# Tuning a minibinder against a head decoration protein

The target is a head decoration protein from Alphaproteobacteria, or possibly one domain of it: MADRFETQIDSLTQPAREVFAITPHATNEIDPLPKAIYVGTGGNITLRAAGSNADVVLKNVASGQILDIRARYIRASGTTAADIVGLA

The starting design is a 74-residue minibinder with three helices: SNYSRRELLDAAEEAARRNAEEMSLEEVRERRAENAARFDKDIAAAESPEMREFLRENRERNIRVHDETIARKQ

Structure prediction before any mutation:
Amino acid sequence: MADRFETQIDSLTQPAREVFAITPHATNEIDPLPKAIYVGTGGNITLRAAGSNADVVLKNVASGQILDIRARYIRASGTTAADIVGLA
Amino acid sequence: SNYSRRELLDAAEEAARRNAEEMSLEEVRERRAENAARFDKDIAAAESPEMREFLRENRERNIRVHDETIARKQ
């Protein structure tokens, strides 16, 4: 499993990737807009996806998860998950 | 997603370091305890030995970041 997973992730034909820390905030948009987020330490995440006009709460997200969500906001209030990383 | 384990671990560690820099000493201590407990829960629930190993590495790095930050702020 590890070798197959690592091979898919590390393919030489994949484009360059941008990986950056996200600080949850009440009003700041996440820039650049990520195509996914990585959750370092699990918990709840209050976010608004690009193209959505409302926040949603993702409850009890496990540590180490990658969520394929183009998050425009990750709100400080209502987010108990930590060390969230944008993947662009 | 096509990201290596190393990249995810490094990015999560950087995120933890940035977050802890902005906290008071008391907040860093509380966050350290909370994070350690959450990792323990998620390690126990992990579906594969590979995921457990990955989470143990995350946990170790997270604790180290917080301990280093505590030392700097004391």

The site combines strands with neighbouring loops. Binder helix 1 lies across target strand residues A21, Y38, V85 and L87 and reaches D83 in a target loop. Helix 2 faces the target loops around T41 and S63, while helix 3 meets target Y38, S63 and D83.

Nothing here is measured experimentally; all structures and binding effects are computational predictions. Each step changes the template, meaning the best design so far, and is judged against it.

## The target's S63 loop and the strand at Y38

Step 1 is D42Q. Binder D42, in helix 2, rests against target A62 and S63 and hydrogen-bonds to both the backbone and side chain of S63. Carrying D42Q, the binder is predicted to be greatly impaired in binding relative to the template, which stays. The variant cannot be placed reliably on the target. Glutamine is longer than aspartate and uncharged, so it probably cannot reproduce that hydrogen-bond geometry.

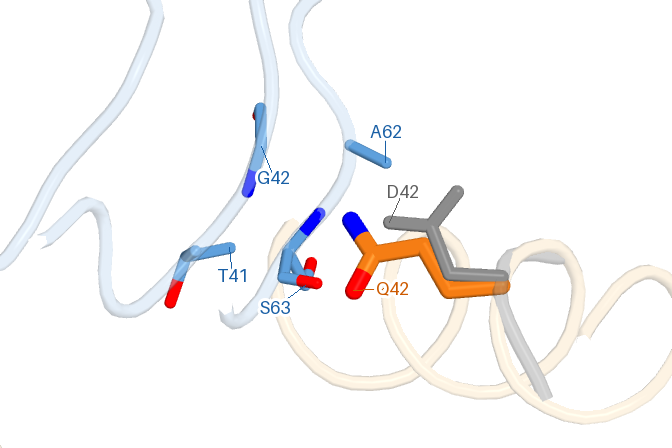
D42Q overlaid on the template's pose, with the old side chain in gray, the new one in orange and target T41, G42, A62 and S63 in blue. Only one of the repeated predictions is pictured each time, with dashes for its possible hydrogen bonds; some don't hold up in repeat predictions, and the text doesn't count them.

Step 2 is A12I, at a helix 1 alanine that touches target Y38. The computed call is worse, and the change is dropped. No dependable binding arrangement emerges. A bulky, branched side chain may not fit where the helix runs close to the target.

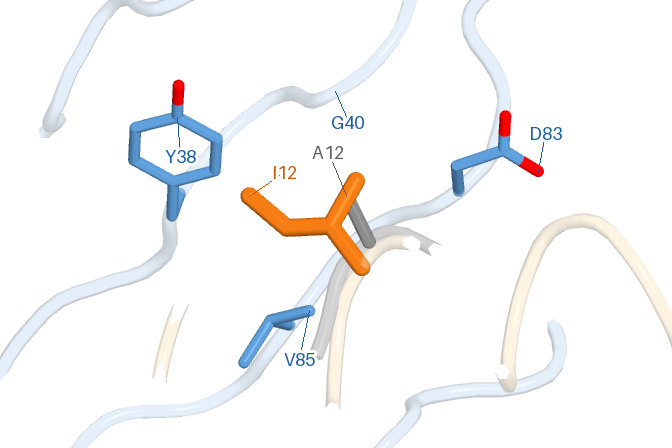
A12I beside target Y38, G40, D83 and V85.

Step 3 is F39L, at a helix 2 phenylalanine lying against target S63. Honestly, this mutant looks like a large improvement in the prediction, and it becomes the template. The leucine only grazes target G40, T41 and S63, while binder N58 moves its hydrogen bond from target Y38 to the backbone of target G40. The benefit may therefore be indirect, with the smaller side chain letting this particular neighbour settle differently.

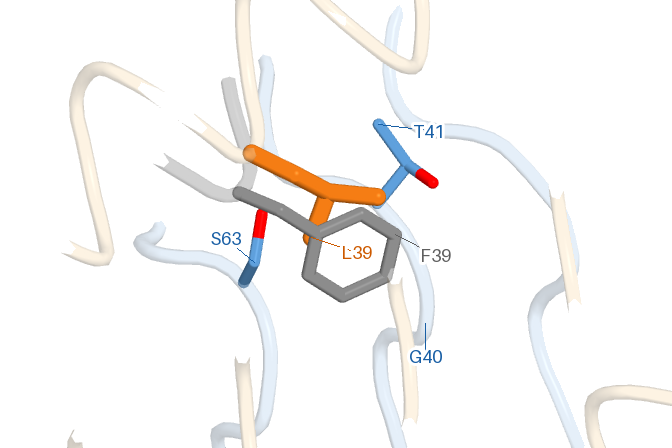
F39L among target G40, T41 and S63.

Step 4, D42Y, replaces the binder aspartate that hydrogen-bonds to target S63. The modelled variant looks like a far worse binder than the template and is set aside. Its position on the target is uncertain. An aromatic ring is probably too large for this spot and carries its hydroxyl too far out to replace the carboxylate.

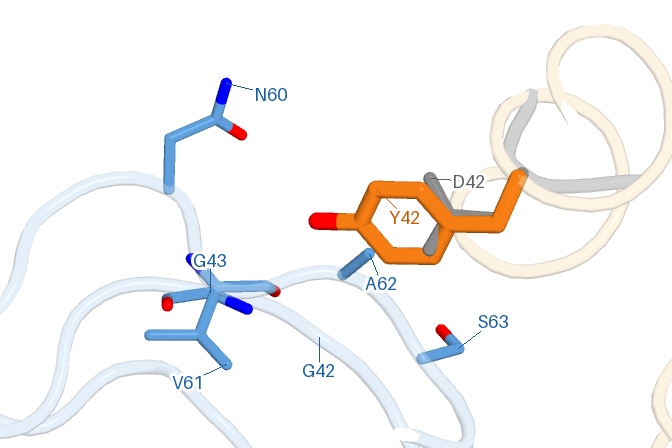
D42Y overlaid on the template's pose, near target G42, N60, V61, A62 and S63.

## Helix 2 and the target loops at T41 and N60

Step 5 is N35M, where the binder's asparagine leans on target T41. According to the prediction, the variant binds worse than the template, so it is not kept. Methionine still meets T41, and binder E14 gains contact with target A21. These contacts do not explain the loss, though a short polar residue may suit the location better.

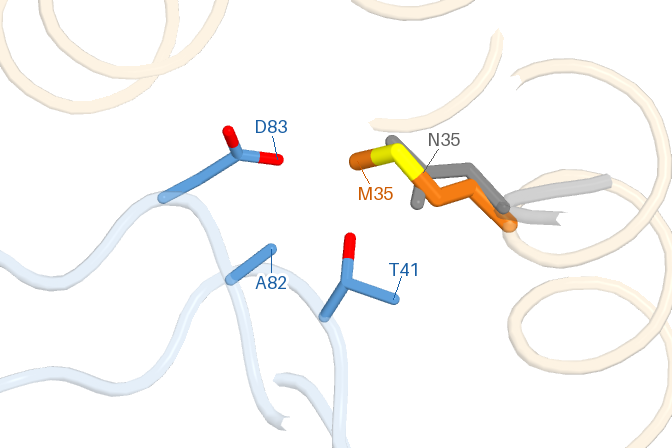
N35M with target T41, A82 and D83.

Step 6, D42K, reverses the charge of the binder residue facing target A62 and S63. With this change, predicted binding is severely impaired, and the template stands. No convincing complex is found. Lysine's ammonium group cannot accept a hydrogen bond, which is probably what the target loop needs here.

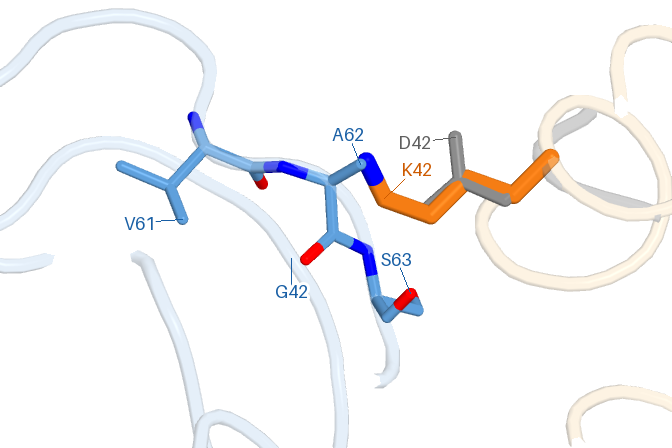
D42K overlaid on the template's pose, beside target G42, V61, A62 and S63.

Step 7 is R38K. Binder R38 lies along target T41 and G42 and hydrogen-bonds to target N60 and the backbone of V61. The predicted call is far worse, so arginine stays. Lysine preserves the charge and the other contacts but loses the bond to V61. This suggests that arginine's broad guanidinium group, which can bridge separate acceptors, matters beyond its charge.

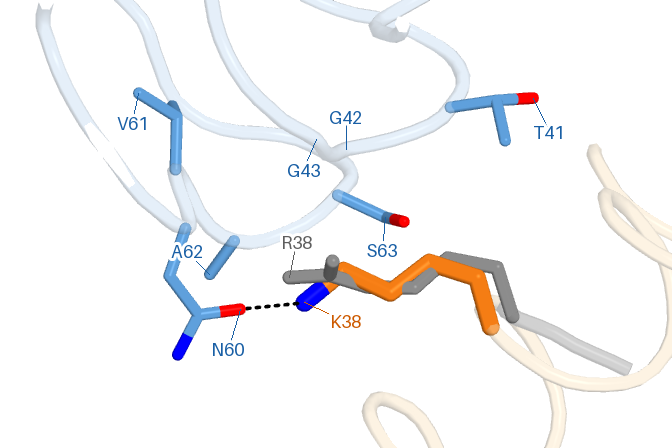
R38K with target T41, G42, N60 and V61.

Step 8 combines R38D, D42E, F54E and L55E. Binder R38 and D42 bond to the target stretch from N60 to S63, while binder F54 and L55 touch target Y38 and S63, respectively. Frankly, the modelled mutant looks like a long step backward and is discarded. The binder shifts, and its D38 and E42 make no lasting contact. Its E54 now meets target G64, and its E55 hydrogen-bonds to target S63. Losing helix 2's hydrogen bonds is a plausible cause, but no single change can be blamed.

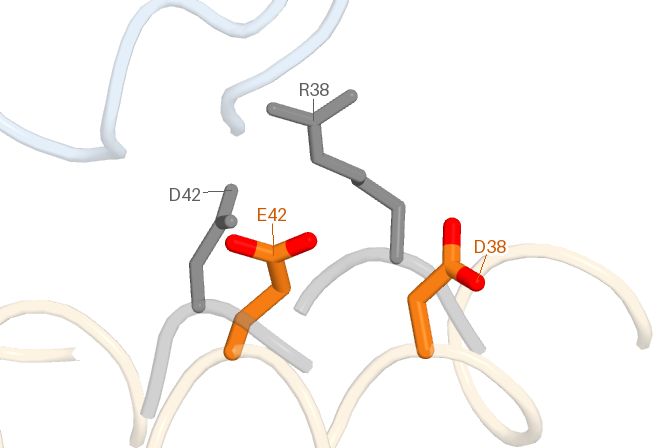
R38D and D42E, with the old binder overlaid on the new pose.

Step 9 is D42I, which puts a hydrophobic residue in place of the binder aspartate bonded to target S63. In the prediction, the variant looks like a much poorer binder than the template, which is retained. It has no trustworthy placement, probably because isoleucine leaves the polar groups of S63 without a partner.

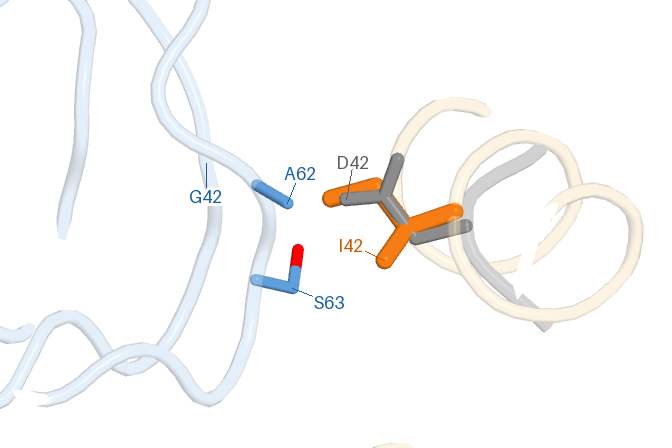
D42I overlaid on the template's pose, near target G42, A62 and S63.

Step 10 is N35D, again at the binder asparagine touching target T41. The variant is predicted to bind better than the template and takes its place. Aspartate keeps the T41 contact, although it sits near the similarly charged target D83. Binder R31 gains a hydrogen bond to the backbone of target T80, and binder E14 meets target A21. That E14 contact also appears with N35M, so the R31 bond is the likelier compensation for any repulsion.

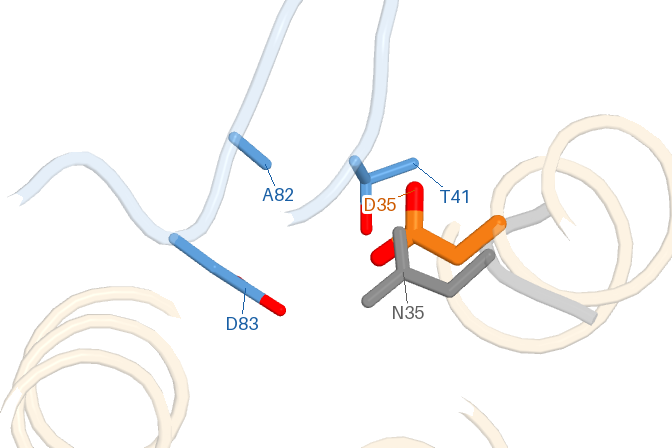
N35D with target T41, A82 and D83.

## Helix 1 along target A21 and D83

Step 11 is A16R, at a binder alanine that only brushes target D83. Carrying A16R, the binder is impaired in computed binding, and the template is unchanged. Yet the arginine lies against D83 and forms a salt bridge with it. The cost of desolvating and immobilizing a long side chain may outweigh that attraction.

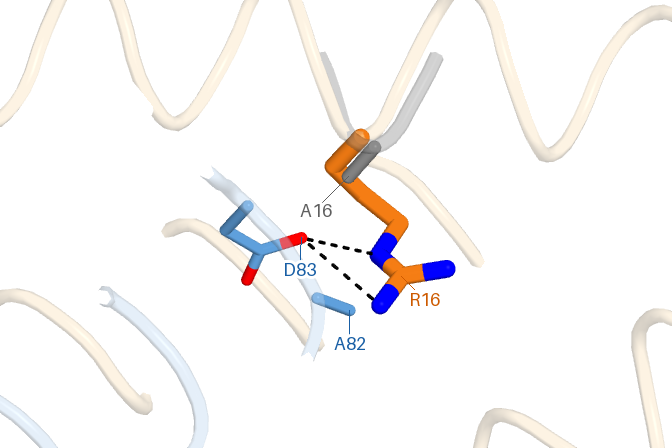
A16R beside target A82 and D83.

Step 12 combines A11V, A16R, R38L and D42Q. Binder A11 sits against target F20 and V85, A16 skims target D83, and R38 and D42 bond to the target's N60 to S63 loop. The computed call is far worse, and the set is rejected. No reliable complex emerges. D42Q is damaging alone in an earlier template and may be enough here, but the contributions cannot be separated.

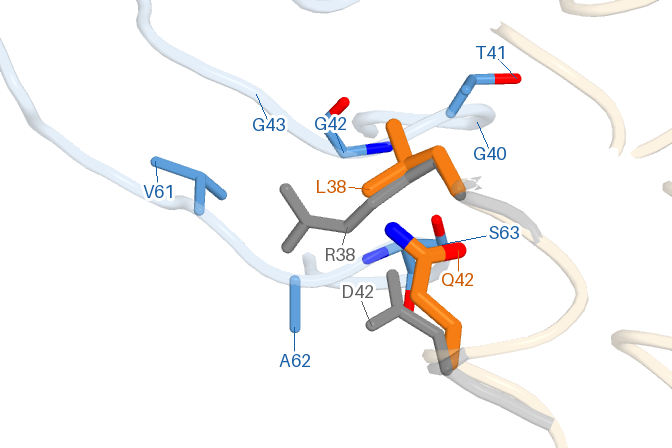
R38L and D42Q overlaid on the template's pose, with target T41, G42, V61, A62 and S63.

Step 13 is R18I, at a helix 1 arginine in marginal contact with target A21 and T23. Honestly, the mutant looks like a major setback in predicted binding, so R18 remains. Isoleucine makes the same faint contacts, which leaves the result unexplained. An effect on the binder's own helix or charge balance is possible.

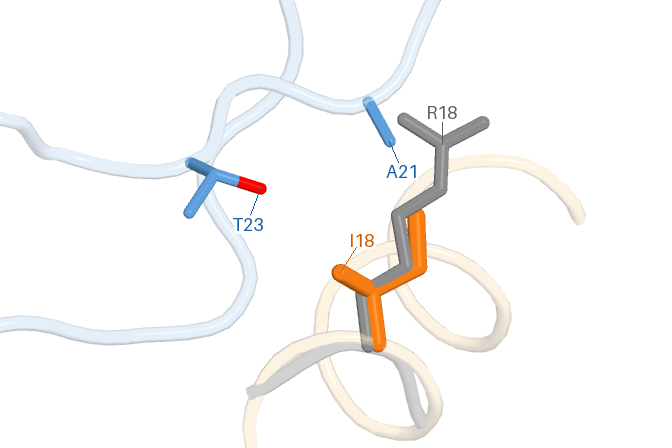
R18I near target A21 and T23.

## Helices 2 and 3 around target G40

Step 14 combines A16R, E30A, F54M and N58H. Binder A16 grazes target D83, and binder E30 has no persistent target contact. In helix 3, F54 touches target Y38 and N58 bonds to the backbone of target G40. The modelled variant looks like a better binder than the template, and all four changes are carried forward.

Binder H58 keeps the G40 bond, nestles against target G40 and D83, and adds hydrogen bonds to target T41 and D83. Binder R16 forms its salt bridge, M54 still meets target Y38, and A30 stays out of contact. Elsewhere, binder M51 reaches target G64, while binder E7 loses its salt bridge to target R17 and binder R38 leaves target T41. Histidine can both donate and accept hydrogen bonds, making its network an appealing explanation, but no variant isolates it. Since A16R alone does worse, the gain seems to require at least one of the other changes.

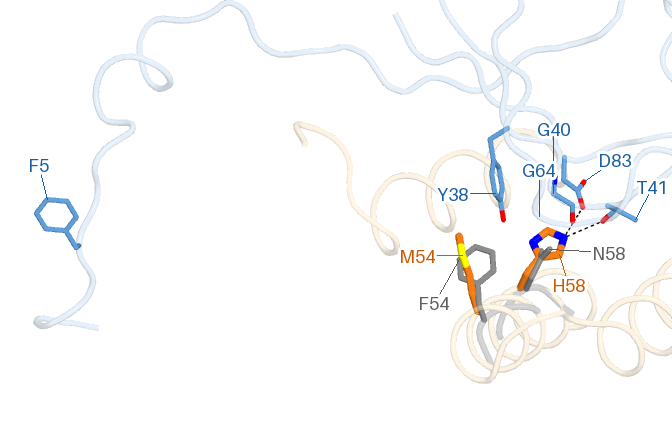
N58H and F54M with target Y38, G40, T41, G64 and D83.

Step 15, L39F, restores phenylalanine where the binder's leucine now touches target T41. According to the prediction, the variant binds about as well as the template, which keeps L39. The ring contacts target G40, T41 and S63, and binder H58 trades its bond to the target G40 backbone for one to target Y38. This reverses the switch of step 3 without undoing the gain, so leucine's advantage apparently depends on the surrounding residues.

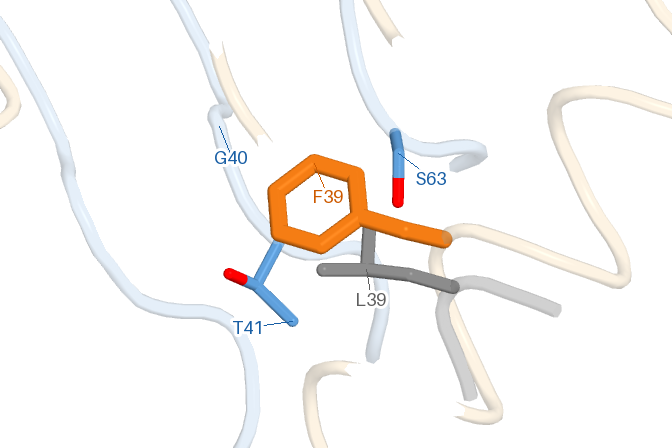
L39F among target G40, T41 and S63.

Step 16 combines R16H, R38A, D42N and N62S. Binder R16 and N62 engage target D83, R38 bonds to target N60 and V61, and D42 bonds to target S63. With these changes, expected binding is heavily impaired, and the template holds. Binder H16 hydrogen-bonds to D83, but A38 and S62 fall out of regular contact. Binder N42 keeps the bond to the S63 side chain and loses the one to its backbone. The thinner polar network probably explains the decline, though each change's share is unknown.

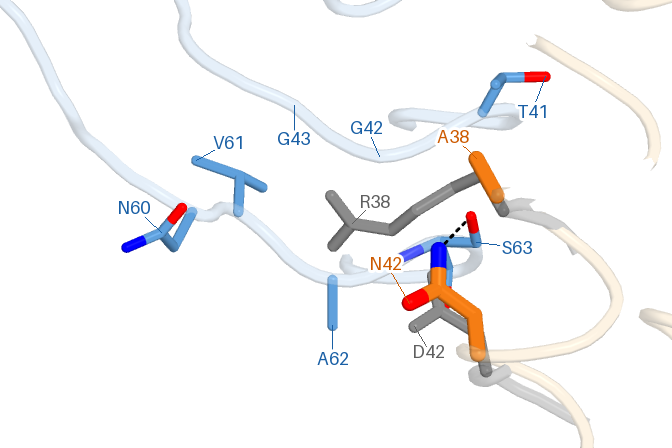
R38A and D42N with target T41, G42, N60, V61 and S63.

Step 17 is R38N, at the binder arginine that rests on target G42 and bonds to target N60 and V61. The predicted call is far worse, and the change is not adopted. Asparagine only skims target T41 and G42, and binder E7 loses contact with target V19. Although polar, asparagine is probably too short to reach arginine's partners.

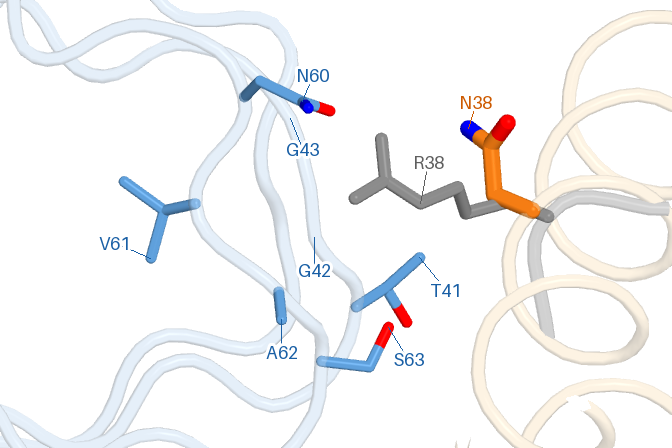
R38N with target T41, G42, N60 and V61.

## The whole interface

The best design comes from step 14 and is predicted to bind far better than the start. It carries A16R, E30A, N35D, F39L, F54M and N58H.

Its sequence is: SNYSRRELLDAAEEARRRNAEEMSLEEVRARRAEDAARLDKDIAAAESPEMREMLREHRERNIRVHDETIARKQ

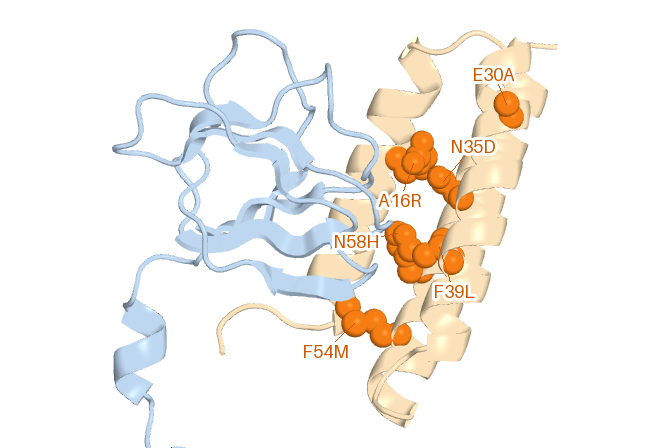
The whole final complex, with the target in pale blue, the binder in pale orange and side chains that differ from the start as orange spheres.

The predictions most clearly favor arginine at binder position 38 and aspartate at 42, whose reach and shape appear to match the backbone and side chains of the target's N60 to S63 loop. Every variant that replaces either fares far worse, even the conservative R38K. Nearby, aspartate is preferred to asparagine or methionine at binder position 35. Leucine is a good choice at 39, although phenylalanine matches it in the final setting.

Around target G40, T41 and D83, the favored design offers polar partners in H58 and N62, with hydrophobic M54 against target Y38. The support for binder H58, M54, R16 and A30 applies only to the group. On helix 1, alanines at 11, 12 and 15 lie close to the target, and the predictions argue against isoleucine at 12 or in place of R18. They also caution against assuming that an added salt bridge helps, or that a residue with little target contact is free to change.